# A nanobody against a type I restriction-modification specificity domain

## The starting design and how it sat

The target was a type I restriction modification DNA specificity domain-containing protein from Bacillota.

Target sequence: MFGDPITNSKEWNTFELREGIKEIKYGTSKPPIFSEEGIPFVRATNIKFGRIIENDMKYISEYEAEKIEKCKLSLGDTIIVRSGANTGDNAFVSEEYVGSYGGYDIIVKLNEKINYIFLNALLNSIYRETIIQPLTRRAGQPHLNSEQIQSLVIYNPPIELQNQFADFVKQVDKLKFILHLV

Starting nanobody (VHH) sequence: DVQLVESGGGLVQPGGSLRLSCAASGRTVSTLTMGWFRQAPGKEREFVVAIGRGSGPDDAVSLEGRFTISRDNAKNTVYLQINSLRPEDTAVYYCASLVTTVRVYTDDEDDFNYWGQGTLVTVSS

The predicted pose of the binder on its target:
């Protein structure tokens, strides 16, 4: 574990998240026509506990997907809910959702300075309530914008340690899946 | 430290096309995320199209395909091309810019730092 992300008691280097961001894309504000089956269309309701969940998942046809090609999700993208009661909820795009499409929320594409599983764990730690939640306050409705996301100050352990952590997380997730199949 | 001046509005007929201009000063448009918004009478302002800093028109995000955005770096100007005009396109059109160090593609008006005063487009009924 890397220690408390607020106090940074282990004295890791820190930077603003913008240093680890390749680009930011907002998802489509105009909902596509949904189908009974097809390509997953990931909305805020699908972002829970740091993961994309299938509950009430919507689907789109290839025809609809062509209209929103720029909202296509890639491996390791971070999706952040930008408005509503769940503003600040976030998840990473895992292999099963590569090539799905993001809805209204913010899609953060990372560079090589940050491991996406490490970032996901950090953003869903005590950091979520201590740093992110206060930023979401607006008159009327909770909201986040791209500047607030870019300005987040995080600790940045050496990338090799981030990758070792990410490998451990993947092994834990694999064990949970095996234990629940039977 | 960015000033934006829209021009090119006016009265047009349905089915026509119109190109609006947004002249920028203070910063070069290639270093900005640029967007167009509109406000029809009695309605809230809505997103039309945006283009990220350093991006070309193929990477733009738009409300509909009949809206396109382009940049002319030599004139420090951004254009909105509106095709297949309809009466519901009648609105004041605003140019907006976002100063950022990261490439951002946004339809959220709260991201934009600087705004023009608007240009009126009227599509006859």
């Amino acid at each position: 574990m890397f220690g408390d992300p607020i106090t940074n008691s282990k004295e890791w280097n820190t930077f603003e998240l913008r240093e680890g961001i390749k680009e930011i894309k907002y998802g489509t504000s105009k909902p596509p026509i949904f189908s009974e089956e097809g390509i997953p269309f990931v909305r805020a309701t699908n972002i829970k506990f740091g993961r994309i969940i299938e509950n009430d998942m919507k689907y789109i046809s290839e025809y609809e997907a062509e209209k929103i090609e720029k909202c296509k999700l890639s491996l390791g993208d971070t999706i952040i809910v930008r408005s509503g009661a769940n503003t600040g909820d976030n998840a990473f795009v895992s292999e099963e959702y590569v090539g799905s499409y993001g809805g209204y929320d913010i899609i953060v594409k990372l560079n090589e300075k940050i491991n996406y599983i490490f970032l996901n764990a950090l953003l869903n730690s005590i950091y979520r309530e201590t740093i992110i939640q206060p930023l979401t306050r607006r008159a009327g409705q909770p909201h986040l914008n791209s500047e607030q996301i870019q300005s987040l100050v995080i600790y940045n352990p050496p990338i090799e340690l981030q990758n070792q952590f990410a490998d451990f997380v993947k092994q834990v997730d694999k064990l949970k899946f095996i234990l629940h199949l039977v | 430290d960015v000033q934006l001046v829209e021009s090119g509005g006016g009265l047009v007929q349905p089915g026509g096309s119109l190109r609006l201009s947004c002249a920028a000063s203070g910063r070069t448009v290639s270093t900005l995320t640029m967007g167009w918004f509109r406000q029809a009478p009695g309605k809230e302002r809505e997103f039309v199209v945006a283009i990220g800093r350093g991006s070309g028109p193929d990477d733009a995000v738009s409300l509909e395909g009949r809206f396109t955005i382009s940049r002319d770096n030599a004139k420090n100007t951004v254009y909105l091309q509106i095709n297949s005009l309809r009466p519901e396109d009648t609105a004041v059109y605003y140019c907006a810019s976002l100063v950022t160090t990261v490439r951002v593609y946004t339809d959220d008006e709260d991201d934009f730092n600087y705004w023009g005063q608007g240009t009126l487009v009227t599509v006859s009924s």

All structures and outcomes here were computed, and none was confirmed by experiment. Residues are numbered sequentially along each chain, without an antibody numbering scheme.

The binder engaged mainly through CDR3, whose R103 and Y105 made backbone hydrogen bonds with a target strand at I24 and Y26. On one side, binder V102 nestled among target R18, I21, E23 and Q150. On the other, binder D107, D108, D110 and D111 faced a surface that included target Y26, R82, R138, H143 and S146. CDR2 reached target K70.

Each trial was built on and compared with the best design so far, called the parent. All edits were to the binder.

## CDR3 and the target helices

Trial 1 combined L98I and T101N, at CDR3 positions that only grazed target S146 and R18, respectively. In silico, the pair lowered affinity for the target, and the parent was kept. Neither new residue held a steady contact, although binder Y105 gained packing on target E23. These small contact changes did not explain the loss.

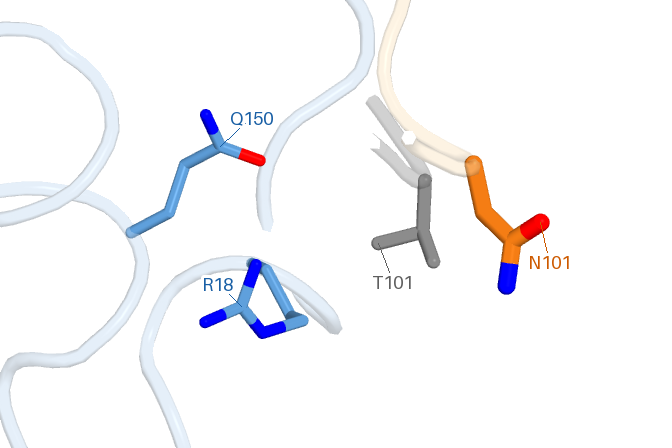
T101N near target R18 and Q150, with the old side chain gray, the new one orange and target residues blue. Throughout, dashed lines are the polar contacts of just the one model drawn; the description keeps to bonds found in a majority of the models.

Trial 2 made V102N and D107Q. The valine had packed against target R18, I21, E23 and Q150, while the aspartate had a hydrogen bond to target S29 and a salt bridge to R82. Introducing both was predicted to lower binding sharply, and they were dropped. The variant could not be placed reliably. A polar amide in a packed site, the lost charge, or both may have been responsible.

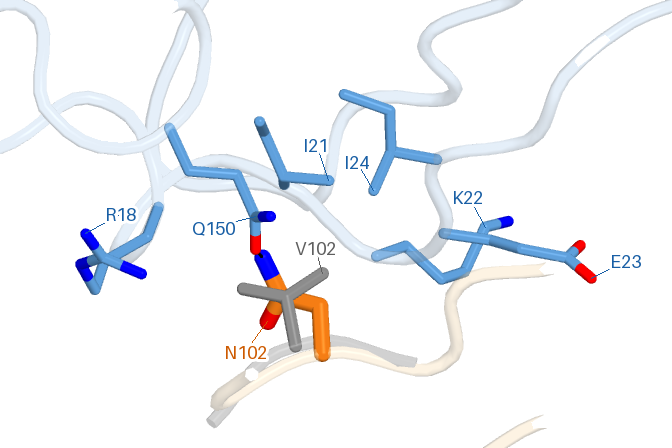
V102N among target R18, I21, K22, E23, I24 and Q150.

Trial 3 paired G56S, at a CDR2 position with no steady target contact, with L98Y, where leucine had brushed target S146. The model indicated a stronger interface, and this variant became the parent. Binder S56 made no steady contact, but Y98 hydrogen-bonded to target S146, E147 and Q150 and packed on E147. Binder A60 and D111 also gained hydrogen bonds, to target K70 and E147 respectively. Tyrosine's reach and hydroxyl probably suited this polar helix, though the trial did not separate the edits.

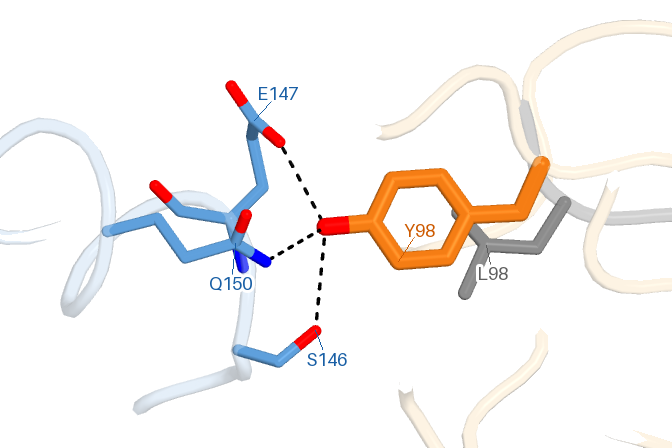
L98Y beside target S146, E147 and Q150.

## The K70 loop, the strand and the Q150 helix

Trial 4 made D58E and R103N. Binder D58 had a backbone hydrogen bond to target K70, and R103 in this parent had a salt bridge to target E23 alongside its backbone pairing with I24. Predicted affinity was roughly maintained, and the parent stayed. Binder N103 kept only the backbone pairing, while E58 and A60 lost their bonds to target K70. Those bonds and the salt bridge therefore appeared dispensable.

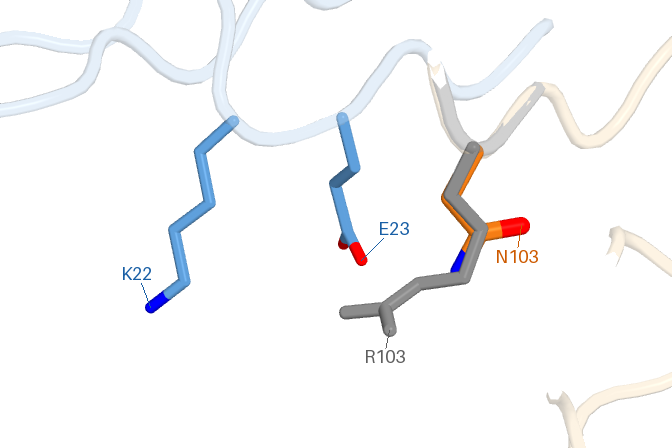
R103N beside target K22 and E23.

Trial 5 made Y98I alone, replacing the tyrosine bonded to target S146, E147 and Q150. Modelled binding dropped, so Y98 was retained. Isoleucine found no steady contact, and binder V104 lost its packing on target I24 as contacts around target K70 also shifted. A short side chain without a hydroxyl presumably could not engage the helix, which supported a role for tyrosine in trial 3.

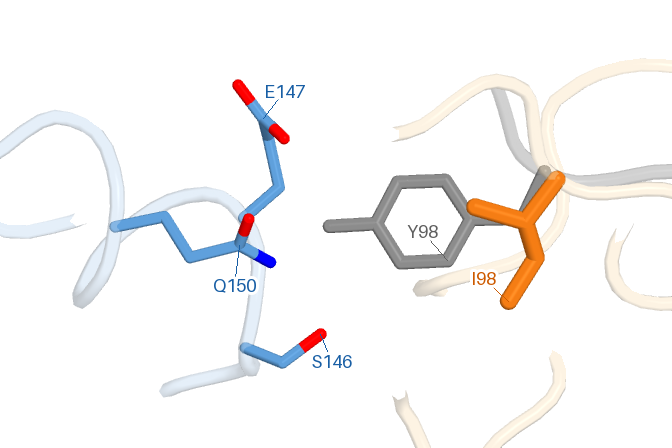
Y98I beside target S146, E147 and Q150.

Trial 6 combined T100N and T101I. Binder T100 had hydrogen-bonded to target Q150, and T101 had lightly touched target R18. In silico, the edits greatly reduced affinity, and neither was kept. No dependable pose emerged. Asparagine may have missed the hydrogen bond, or the larger side chains may have disturbed the approach to the target strand.

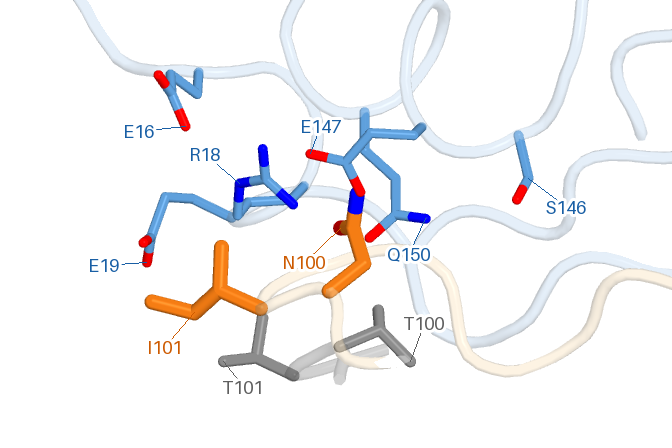
T100N and T101I laid onto the parent's pose, with target E16, R18, E19, S146, E147 and Q150.

Trial 7 made D59P in CDR2, where the aspartate in this parent had a backbone hydrogen bond to target K70. Introducing proline was predicted to leave binding about the same, and it was not adopted. Binder P59 had no steady contact, D58 and A60 lost their bonds to target K70, and binder V61 packed there instead. As in trial 4, the CDR2 hydrogen bonds seemed to contribute little.

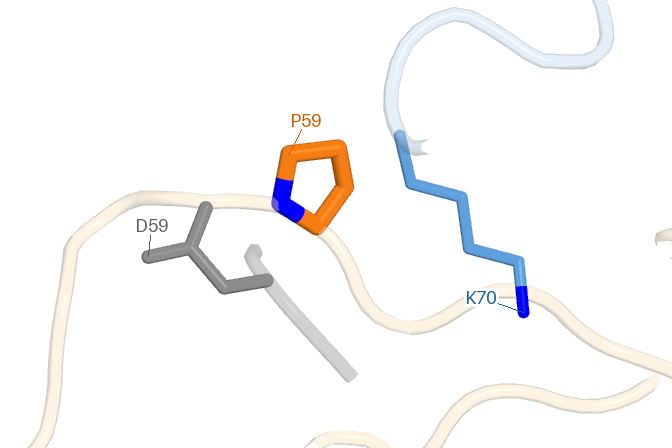
D59P near target K70.

## The surface around target Y26, H143 and N145

Trial 8 made D110T, at an aspartate that by now only skimmed target H143 and N145. According to the model, this strengthened the interface, and the variant became the parent. Threonine packed on target H143 and hydrogen-bonded to N145 through both backbone and side chain. Binder D111 gained packing on target S146, while CDR2 traded hydrogen bonds to target K70 for packing. A neutral residue offering both a methyl and a hydroxyl probably fitted here more closely than a carboxylate.

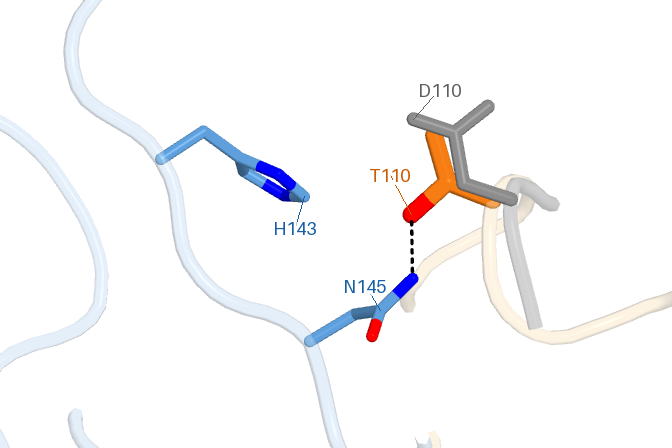
D110T beside target H143 and N145.

Trial 9 made T106M, replacing a threonine that rested against target Y26. Computed affinity decreased steeply relative to the parent, and the edit was discarded. The model gave no trustworthy placement. Long, flexible methionine may have crowded the target ring or failed to support the loop's shape as a β-branched threonine could.

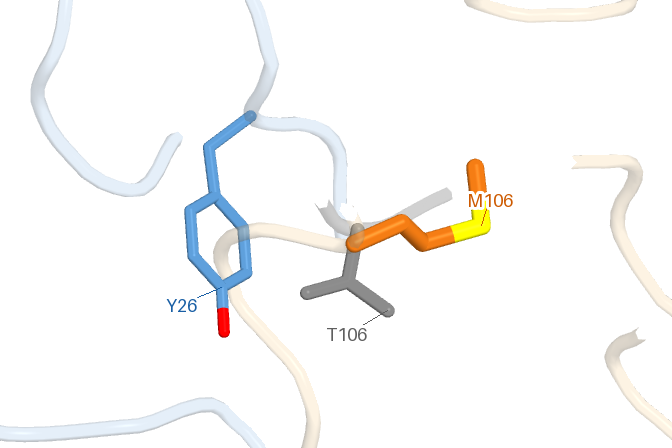
T106M laid onto the parent's pose, with target Y26.

Trial 10 combined T101N with the reversion T110D. Binder T101 had grazed target R18, and T110 had engaged target H143 and N145. Predicted binding dropped a long way, and the parent stood. Binder N101 had no steady contact, while D110 exchanged the threonine's contacts for a salt bridge to target R138. That bridge apparently did not compensate, although T101N, also present in trial 1, may have added to the loss.

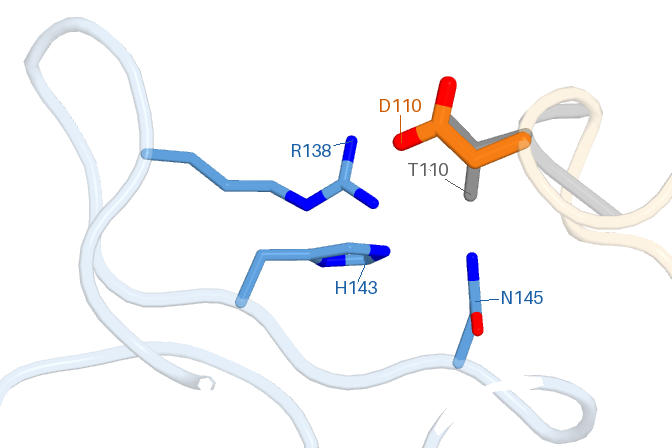
T110D with target R138, H143 and N145.

Trial 11 made V104Q and D108R. The valine had packed on target I24, and the aspartate had lain against target Y26 while hydrogen-bonding to H143. In silico, affinity fell severely, and both edits were rejected. With no reliable pose, the cause remained uncertain. Glutamine may have spoiled a hydrophobic contact, and arginine would have brought bulk and positive charge near target R82.

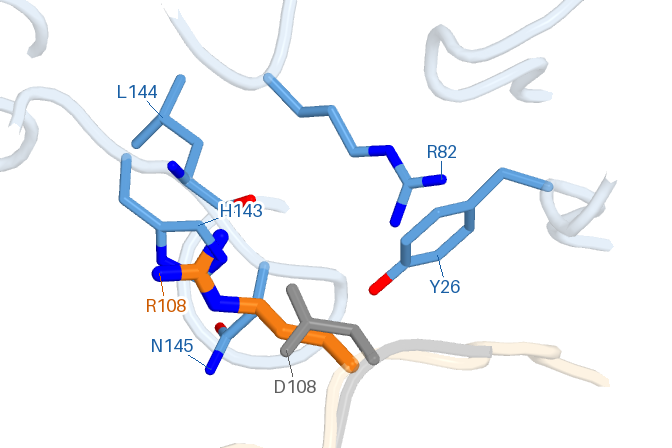
D108R laid onto the parent's pose, with target Y26, R82, H143, L144 and N145.

Trial 12 made D111S. The aspartate had hydrogen-bonded to target Y26 and S146 and to the backbone of S146 and E147, while packing on N145 and S146. Introducing serine was predicted to lower binding, so D111 stayed. Serine kept the bonds to the target side chains but lost the backbone bonds and packing. The carboxylate probably capped the start of the target helix, where exposed backbone NH groups favor a negative charge.

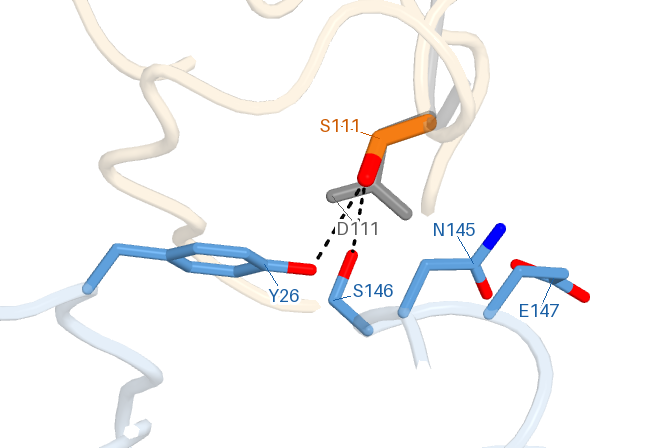
D111S with target Y26, N145, S146 and E147.

## The target strand and its flanks

Trial 13 paired R103W with D111T. Binder R103 had engaged target E23 and the I24 backbone, and D111 had linked target Y26 with the start of the S146 helix. The model indicated a much weaker interface, and the parent was kept. It could not settle on a pose. Threonine plausibly shared serine's shortcomings at position 111, but tryptophan's bulk could also have contributed.

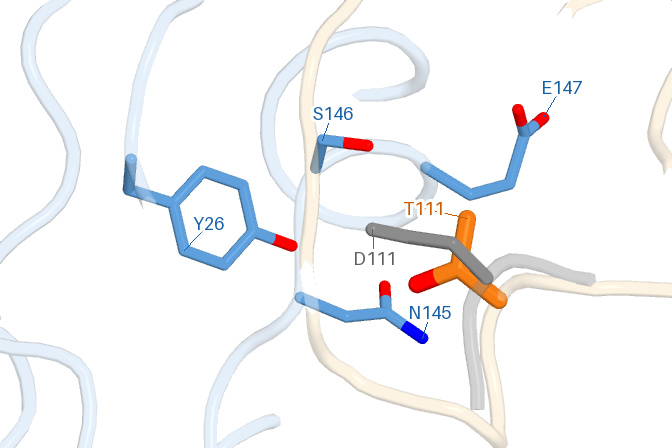
D111T laid onto the parent's pose, with target Y26, N145, S146 and E147.

Trial 14 made V104F alone, at the valine lying against target I24. Predicted affinity decreased greatly against the parent, and valine was retained. No convincing placement was found. Because phenylalanine is also hydrophobic, size or shape was the likely problem, suggesting little spare room beside the paired strands.

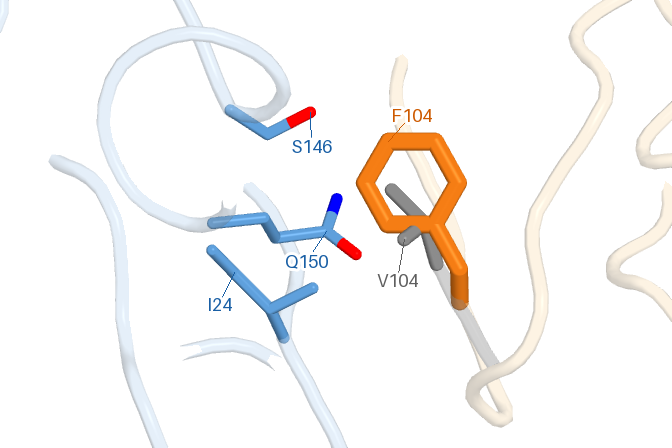
V104F with target I24, S146 and Q150.

Trial 15 combined D108M and D111N. Both aspartates had contacted target Y26, with the first also bonding to target H143 and the second to target S146 and E147. Modelled binding dropped sharply, and neither edit was carried forward. The pose was too uncertain to assign contacts. Removing both carboxylates probably disrupted this polar network, though the share of each was unknown.

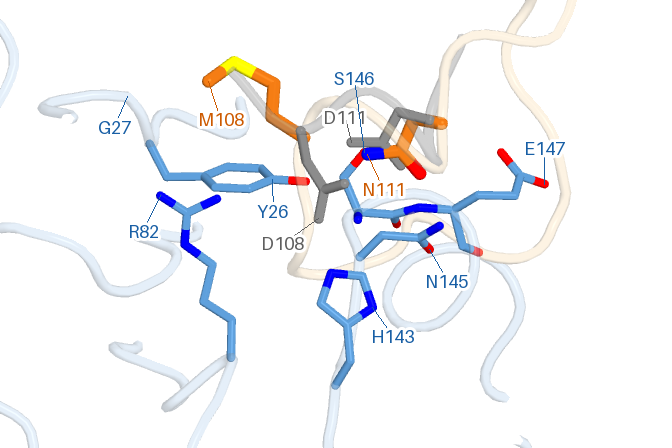
D108M and D111N laid onto the parent's pose, with target residues including Y26, R82, H143 and S146.

Trial 16 made T100S and V102L. The threonine had bonded to target Q150, and the valine had sat among target R18, I21, E23 and Q150. In silico, the pair lowered affinity, leaving the parent in place. Serine kept its bond, but leucine lost contact with target E23, and binder Y98 lost part of its hold on target S146 and E147. Even these conservative changes may have nudged CDR3 away from the helix.

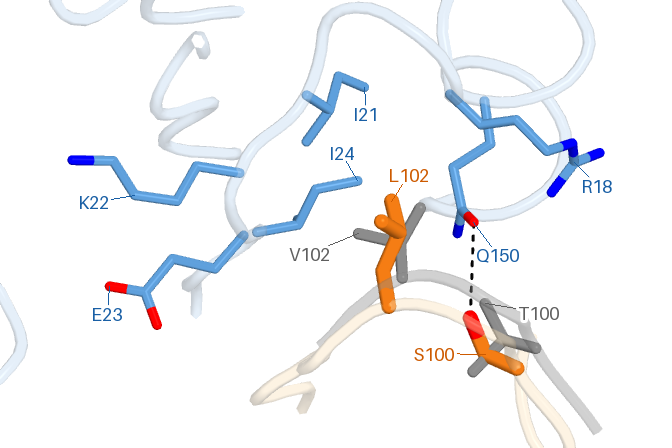
T100S and V102L with target R18, I21, K22, E23, I24 and Q150.

Trial 17 made Y98M and T110D. The tyrosine had bonded to target S146, E147 and Q150, and the threonine had engaged target H143 and N145. Introducing both was predicted to reduce binding heavily, and they were set aside. Methionine merely brushed target S146 and Q150, while aspartate kept only the packing on target H143. Losing hydrogen bonds at both sites was the likely cause.

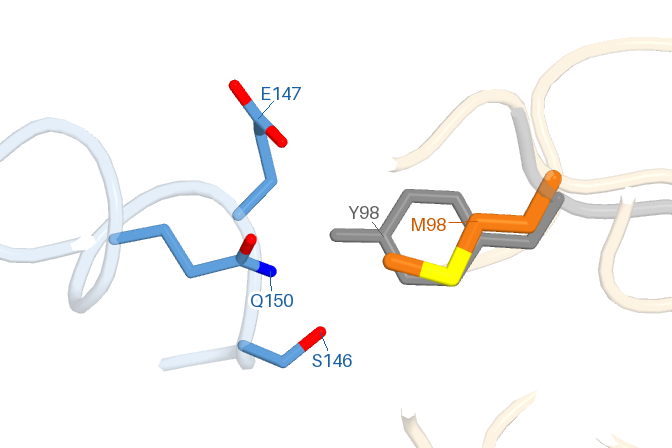
Y98M beside target S146, E147 and Q150.

Trial 18 paired T33N, at a CDR1 position without steady target contact, with R103I, where arginine had a salt bridge to target E23 and backbone pairing with I24. The model indicated a stronger interface, and both edits were kept. Binder N33 made no steady contact, while I103 preserved the pairing and packed on target E23. Binder T100 gained a hydrogen bond to target R18, V102 added packing on target I24, and A60 regained target K70, although binder Y98 lost its bond to target S146. β-branched isoleucine may have steadied the strand conformation, but its effect was not separated from that of T33N.

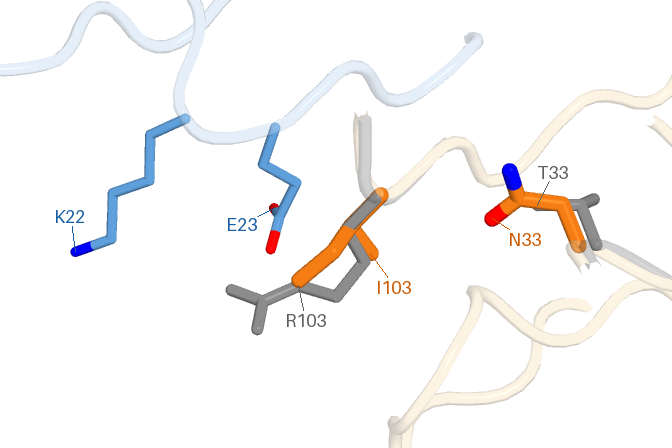
R103I and T33N, with target K22 and E23.

## The whole interface

The best design came from trial 18 and carried T33N, G56S, L98Y, R103I and D110T. Its predicted binding was far better than that of the starting design, and its interface was modelled with confidence.

Final sequence: DVQLVESGGGLVQPGGSLRLSCAASGRTVSTLNMGWFRQAPGKEREFVVAIGRGSSPDDAVSLEGRFTISRDNAKNTVYLQINSLRPEDTAVYYCASYVTTVIVYTDDETDFNYWGQGTLVTVSS

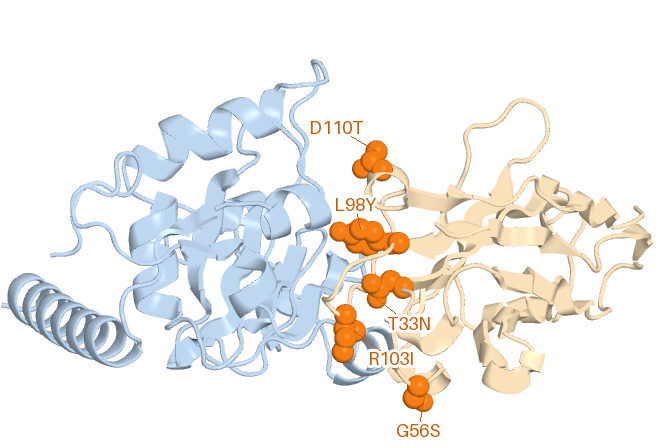
The final complex, with the target pale blue, the binder pale orange and side chains that differ from the start as orange spheres.

The predictions favored a CDR3 that paired its backbone with target I24 and Y26 through positions 103 and 105, with compact, β-branched side chains nearby: T100, V102, V104 and T106. Position 103 did not appear to need a positive charge, and the best design had isoleucine there.

Around that strand, they favored binder Y98 reaching target E147 and Q150, T110 against target H143 and N145, and D111 at the start of the target's S146 helix. Binder D107 and D108 also seemed worth preserving near target Y26 and R82, although each was changed only alongside another edit. CDR2's hydrogen bonds to target K70 mattered little, and the value of binder N33 and S56 remained unresolved.

The predictions disfavored phenylalanine at 104 and methionine at 106, both bulkier than the residues they replaced, as well as giving up Y98 or the carboxylate at 111. Every variant altering T100, T101 or V102 also fared worse, always as part of a pair of edits. Close fit and well-placed hydrogen bonds appeared to count for more than salt bridges to target E23 or R138.